# Reading a nanobody interface on an SH3 domain-containing protein

The surface this nanobody covers is made of strands and loops rich in tryptophans and acidic side chains. It belongs to the target, an SH3 domain-containing protein from Gammaproteobacteria.

Target sequence: MEYKVVKDYQDAPESPIRIVKGERLQLVEESNPEGDWANWILCRGENKEGWVPKQILVIENNEVTVLEDYVANEHNLTVGEILVQEHELNGWIWSKKLGNSEELAWAPLNHLRAV

Starting nanobody: QVQLVESGGGLVQAGDSLRLSCAASGRTFSSYAMGWFRQALGKEREFVAVIYSFGDRTYYTDSVKGRFTISRDNAKNTVYLQMNSLKPEDTAVYYCARLAGGPGSGGRYVERYDYWGQGTQVTVSS

This is the structural model for those sequences.
């Protein structure tokens, strides 16, 4: 599936959260269940914090256990770029830019249009 | 459910200062980035400033840098916009908003915000 960038996105974080299978973290907050961006959990560990897809977590009270390795990398996007989707989750696509790049990262669907 | 209520707007003269407040209701105000946007008559809503919950990061649109300061008081669930050296072009309805959860910083983009206040009018006369 290919998408065209229709709005710039220049807010990719410099230090995205990185977690590994089996890691335990604190559940700090859940995203708004009634918006485009439901099903993200704000997780906090020893020197890290970030939003993680609920689908890769087991939640018990105020703790989570991580089910698979995950890094919250994001693309910076310029209008006109083309993305090739590997999968879609919770309002984002895990994707690479068409061309010489093999870097996989999140891109927000509400900046994109399917082509 | 989250409610945001702005206050502190009014009519002032060029060069004056105002402080806007945004009182947030909700379970964990301190976990979310908060932003200020403004909409002048006949124009689209534009980004003014954002304050992130982690790392004390703030960003401002170029036209307000050095004049406006965003801050927050997590104990009071309140975000502030201190506006100094006001100009007639700052005249607008000012809205506070909460950045939606999910990856990315996103704070300058209006579509990244999931809750909005009703706005407070700021009018700056020459």

All structures and binding outcomes here come from computation, not from measurement. Residues are numbered sequentially along each chain, not by an antibody scheme.

The nanobody meets the target through three loops, CDR1, CDR2 and CDR3. Each step makes one or more swaps in the best design so far, called the reference, and is compared with it.

## Pro103Arg

What happens when a proline in CDR3 becomes arginine?

Predicted affinity decreases, and the starting design remains the reference. Pro103 rests against the target's Trp40, Trp92 and Trp106, whereas the arginine variant cannot be placed reliably. In this version of the loop, a compact, rigid ring may suit the tryptophans better.

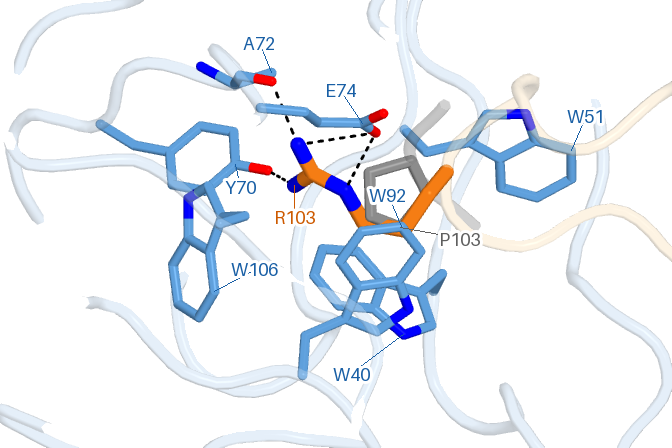
Pro103Arg, with the old side chain in gray, the new one in orange, and target residues including Trp40, Trp92 and Trp106 in blue. Throughout, dashed lines are the polar contacts of just the one model drawn; the discussion ignores those that don't recur across predictions.

## Pro103Lys

How does lysine fare at the same position?

It also scores below the reference and is dropped. Lysine replaces the ring that lies against the target's tryptophans with a flexible, charged chain. That may loosen the loop, but there is no dependable pose to confirm it.

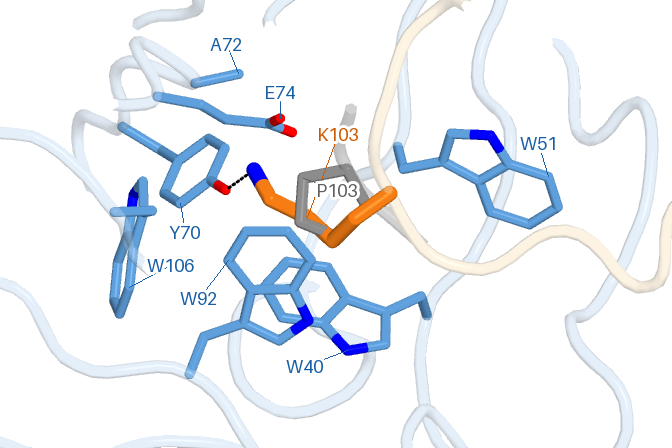
Pro103Lys beside the target's Trp40, Glu74, Trp92 and Trp106.

## Glu111Val

What does valine do in place of this CDR3 glutamate?

It is predicted to weaken binding greatly, so glutamate stays. Glu111 lies against the target's Lys7, forms a salt bridge with it and hydrogen-bonds to the target's His111. Valine's side chain can make neither polar link, a likely cause of the loss, though the variant's placement is uncertain.

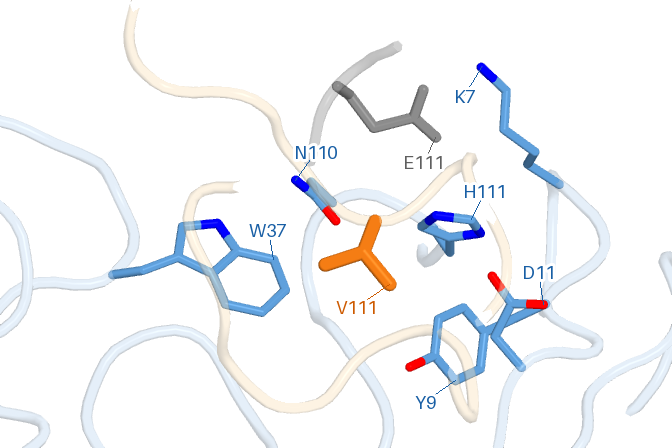
Glu111Val, with the designs superimposed, near the target's Lys7, Asn110 and His111.

## Tyr32Phe

What follows from removing the hydroxyl of this CDR1 tyrosine?

Predicted affinity increases, and the Phe32 design becomes the reference. Tyrosine touches the target's Glu29 and Trp51 and hydrogen-bonds to the backbone of its Glu30. Phenylalanine gives up that bond but keeps both ring contacts, suggesting that the hydroxyl does not repay the cost of shedding its water.

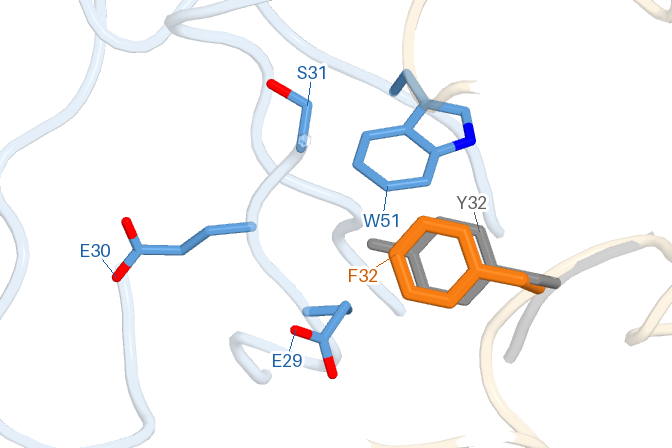
Tyr32Phe next to the target's Glu29, Glu30 and Trp51.

## Asp114His

How does histidine compare with aspartate near the end of CDR3?

The variant scores far below the reference and is set aside. Asp114 hydrogen-bonds to the target's Asn32. A larger, mostly neutral ring may be unable to reproduce that bond, but no trustworthy pose shows what it does instead.

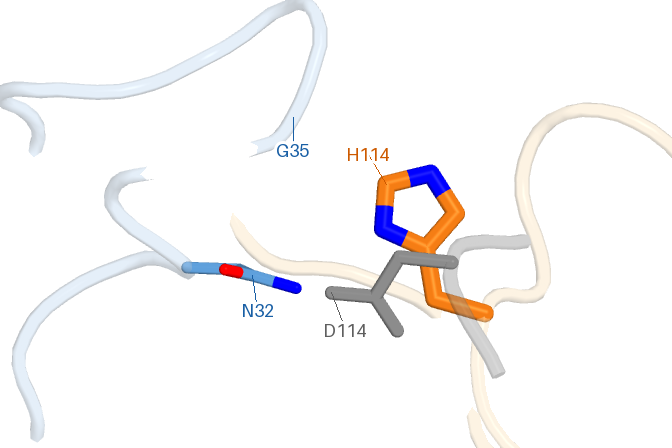
Asp114His with the target's Asn32 and Gly35.

## Gly102Asp, Gly106Pro and Arg112Gly

What comes of making these three CDR3 swaps together?

Predicted affinity decreases sharply, and none is kept. In the reference, Gly102 grazes the target's Trp40 and Trp51, the Gly106 backbone bonds to the target's Asp11, and Arg112 leans on the target's Trp37. The variant has no reliable placement. Aspartate adds charge beside aromatic rings, proline removes a backbone hydrogen-bond donor, and glycine deletes a side chain, so any of them could be responsible.

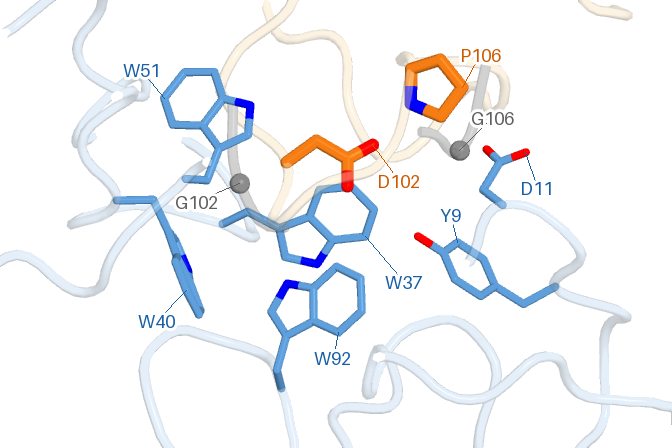
Gly102Asp and Gly106Pro among the target's Asp11, Trp37, Trp40 and Trp51.

## Glu111Gln

What if the CDR3 glutamate becomes its neutral counterpart?

The swap is predicted to weaken binding substantially and is discarded. Glu111 nestles against the target's Lys7, Asn110 and His111, with its salt bridge and hydrogen bond, while Gln111 only brushes Lys7. The binder shifts, parting its Phe32 from the target's Trp51 and its Tyr115 from the target's Asn32. Glutamine has nearly the same shape as glutamate, so this result and the valine result both point to the negative charge.

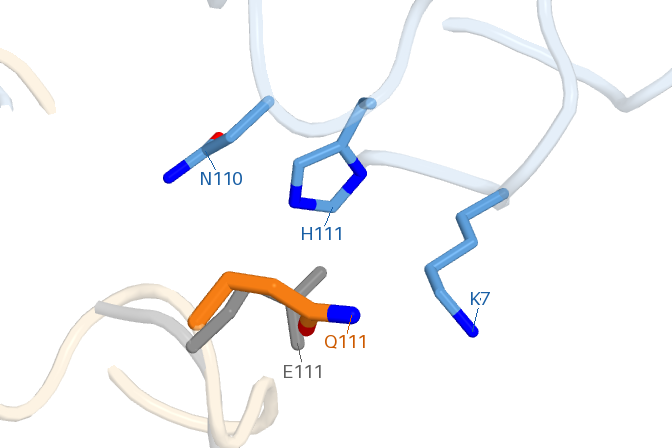
Glu111Gln facing the target's Lys7, Asn110 and His111.

## Phe54Glu

How does the design respond when a CDR2 aromatic ring gives way to an acid?

It scores above the reference and replaces it, carrying Glu54 forward with Phe32. Phe54 lies against the target's Glu49, but Glu54 has no lasting partner.

Elsewhere, the binder's Ser31 gains a hydrogen bond to the target's Arg44, while the binder's Tyr59 and Pro103 settle against the target's Asp11 and Glu74, respectively. Ser31 leaves the target's Glu29, and the binder's Gly107 and Tyr109 lose contacts with Asp11. The benefit may come from this rearrangement, since no contact of Glu54 explains it.

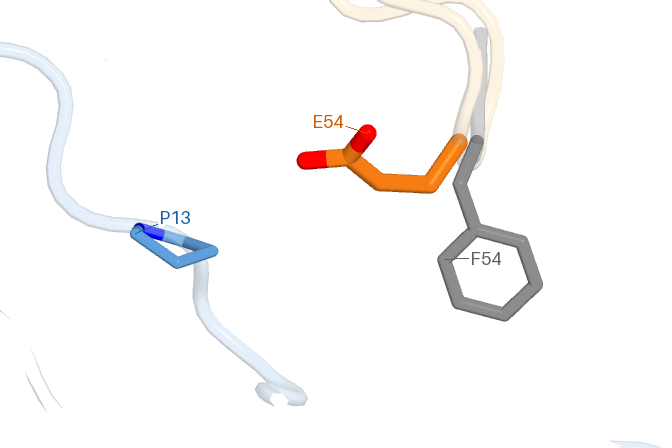
Phe54Glu, with the designs superimposed, near the target's Pro13.

## Arg57Lys

What is the effect of exchanging one positive CDR2 side chain for another?

Predicted affinity decreases, so arginine remains. Arg57 hydrogen-bonds to the backbone of the target's Asp11, whereas the shorter lysine holds no steady contact, perhaps for lack of reach. The binder's Arg108 also loses its packing against the target's Gln10, although its Glu111 gains packing against the target's Lys7.

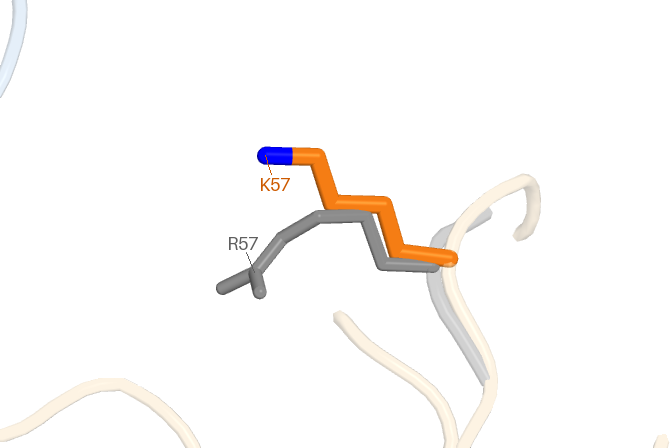
Arg57Lys in superimposed designs, with no target residue near enough to draw.

## Ala100Leu

What happens when a small hydrophobic side chain in CDR3 grows?

The leucine variant scores far below the reference and is not kept. Ala100 sits against the target's Trp37. There may be room for little more than a methyl group, though the variant's pose is too uncertain to show crowding.

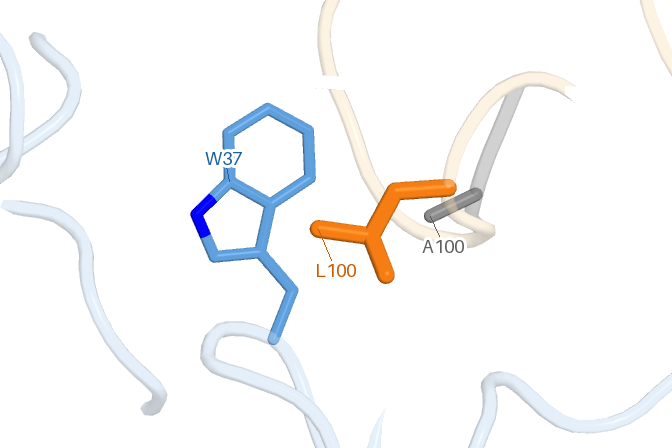
Ala100Leu beside the target's Trp37.

## Gly106His

How does histidine fare in place of this CDR3 glycine?

It is predicted to weaken binding, and glycine stays. The backbone hydrogen bond at this position moves from the target's Tyr9 to its Asp11 as the binder shifts. New bonds link the CDR3 backbone to the target's Asn32, Trp51 and Asp11, but the binder's Ser31, Phe32 and Tyr59 lose their respective contacts with the target's Arg44, Trp51 and Asp11. The losses apparently outweigh the gains.

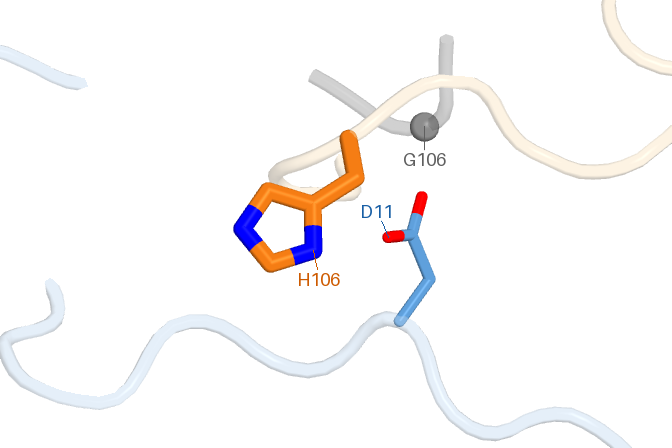
Gly106His, with the designs superimposed, by the target's Asp11.

## Ser31Thr, Leu99Gly and Pro103Arg

What results from combining one CDR1 swap with two in CDR3?

Predicted affinity increases, and all three enter the reference. The binder's Ser31 hydrogen-bonds to the target's Arg44 and Glu49; Thr31 instead bonds to the target's Glu29 and rests against both Glu29 and Leu42. Neither leucine nor glycine at binder position 99 keeps a steady target contact. Arg103 retains proline's packing against the target's Trp40, Glu74, Trp92 and Trp106, adding a salt bridge to Glu74 and a hydrogen bond to the target's Tyr70.

The pose shifts as well. The binder's Ala100 gains a backbone bond with the target's Asn32, and its Arg108 gains bonds to the target's Gln10 and Asp11, while binder residues Tyr59, Gly104 and Ser105 lose contacts.

Arginine is chemically suited to an aromatic site with an acid beside it, yet Pro103Arg alone scores below the starting design. Perhaps Gly99 frees the loop to seat it, or Thr31 or the earlier swaps help. No single swap can take the credit.

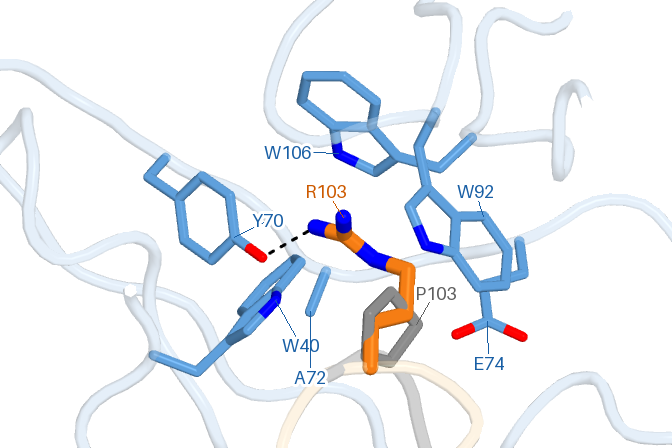
Pro103Arg among the target's Trp40, Tyr70, Glu74, Trp92 and Trp106.

## Gly102Ser

What does a small polar side chain do at this CDR3 position?

It is predicted to weaken binding markedly, leaving the reference unchanged. Gly102 only skims the target's Ser31, Trp40 and Trp51, while serine presses against the target's Trp37 and Trp40. The binder's Tyr109 gains contact with the target's Asp8, but its Ala100 loses the backbone bond to the target's Asn32. Glycine may permit a close approach or a bend that even serine disturbs.

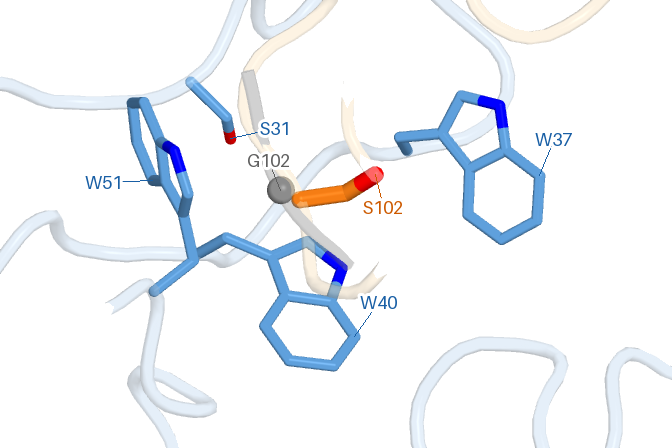
Gly102Ser with the target's Ser31, Trp37, Trp40 and Trp51.

## Asp114Asn

What if this CDR3 aspartate becomes an amide of similar size?

The variant scores below the reference, so aspartate is retained. Asp114 hydrogen-bonds to the target's Asn32 and lies against both Asn32 and Trp37; asparagine scarcely reaches Asn32. The binder's Glu111 also loses its backbone bond to Trp37, though the binder's Arg112 gains contact with that ring. The charged carboxylate is probably the better hydrogen-bond acceptor here.

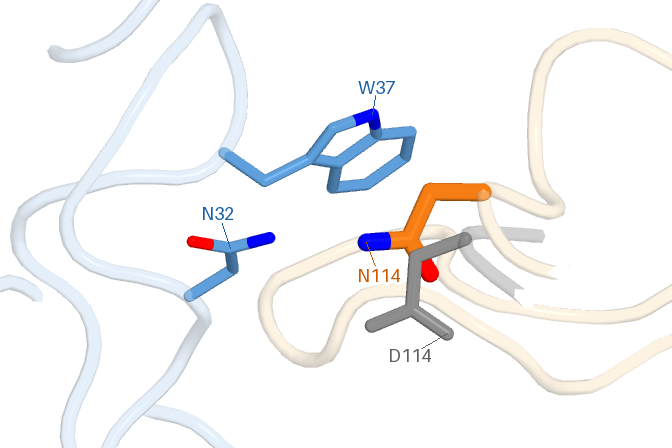
Asp114Asn beside the target's Asn32 and Trp37.

## Asp114Phe

How does an aromatic ring compare at the same position?

Predicted affinity decreases steeply, and the swap is dropped. Phe114 still touches the target's Asn32, but it lacks aspartate's hydrogen bond and contact with the target's Trp37, and the binder adopts a different pose. Together with histidine and asparagine, it suggests that losing the charge is costly and adding bulk costs more.

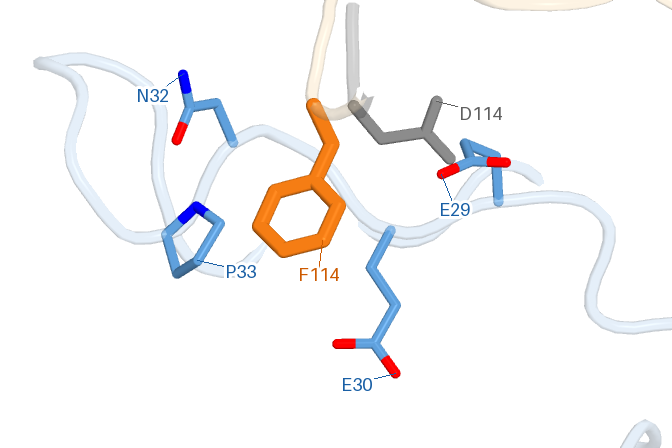
Asp114Phe, with the designs superimposed, near the target's Glu29, Glu30, Asn32 and Pro33.

## The design with Ser31Thr, Tyr32Phe, Phe54Glu, Leu99Gly and Pro103Arg

The best design overall carries these five swaps, and its predicted affinity is far above that of the starting nanobody. Its interface is modelled with confidence.

Final sequence: QVQLVESGGGLVQAGDSLRLSCAASGRTFSTFAMGWFRQALGKEREFVAVIYSEGDRTYYTDSVKGRFTISRDNAKNTVYLQMNSLKPEDTAVYYCARGAGGRGSGGRYVERYDYWGQGTQVTVSS

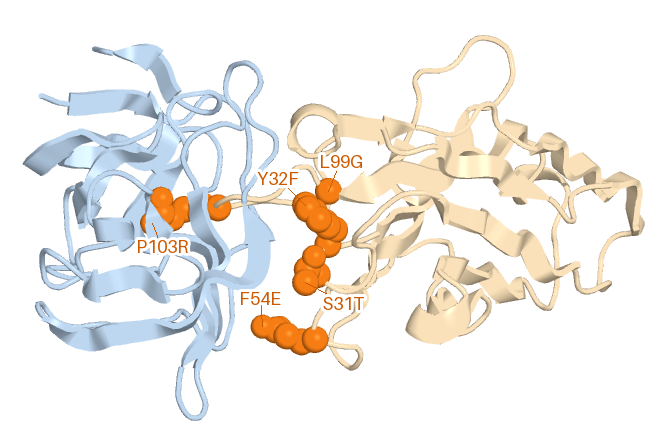
The whole final complex, with the target in pale blue, the binder in pale orange and the side chains that differ from the start as orange spheres.

## What this target wants from a binder

The predictions favor an interface carried mainly by CDR3, with two acids: Glu111 for the target's Lys7, and Asp114 for the target's Asn32 and Trp37. The binder's Arg108 and Tyr109 cover the target loop from Lys7 to Asp11, though no swap tests them. At binder position 103, proline fits the tryptophan cluster, and arginine adds polar links there but is favored only alongside other swaps.

Outside CDR3, the models prefer phenylalanine to tyrosine at binder position 32, glutamate to phenylalanine at 54, and arginine to lysine at 57. The binder's Thr31 fits against the target's Glu29 and Leu42, although its own contribution is not isolated.

The predictions disfavor neutralizing either CDR3 acid, even with a similarly shaped amide. They also disfavor enlarging the binder's Ala100, Gly102 or Gly106, whose small size appears to let the loop lie close to the target.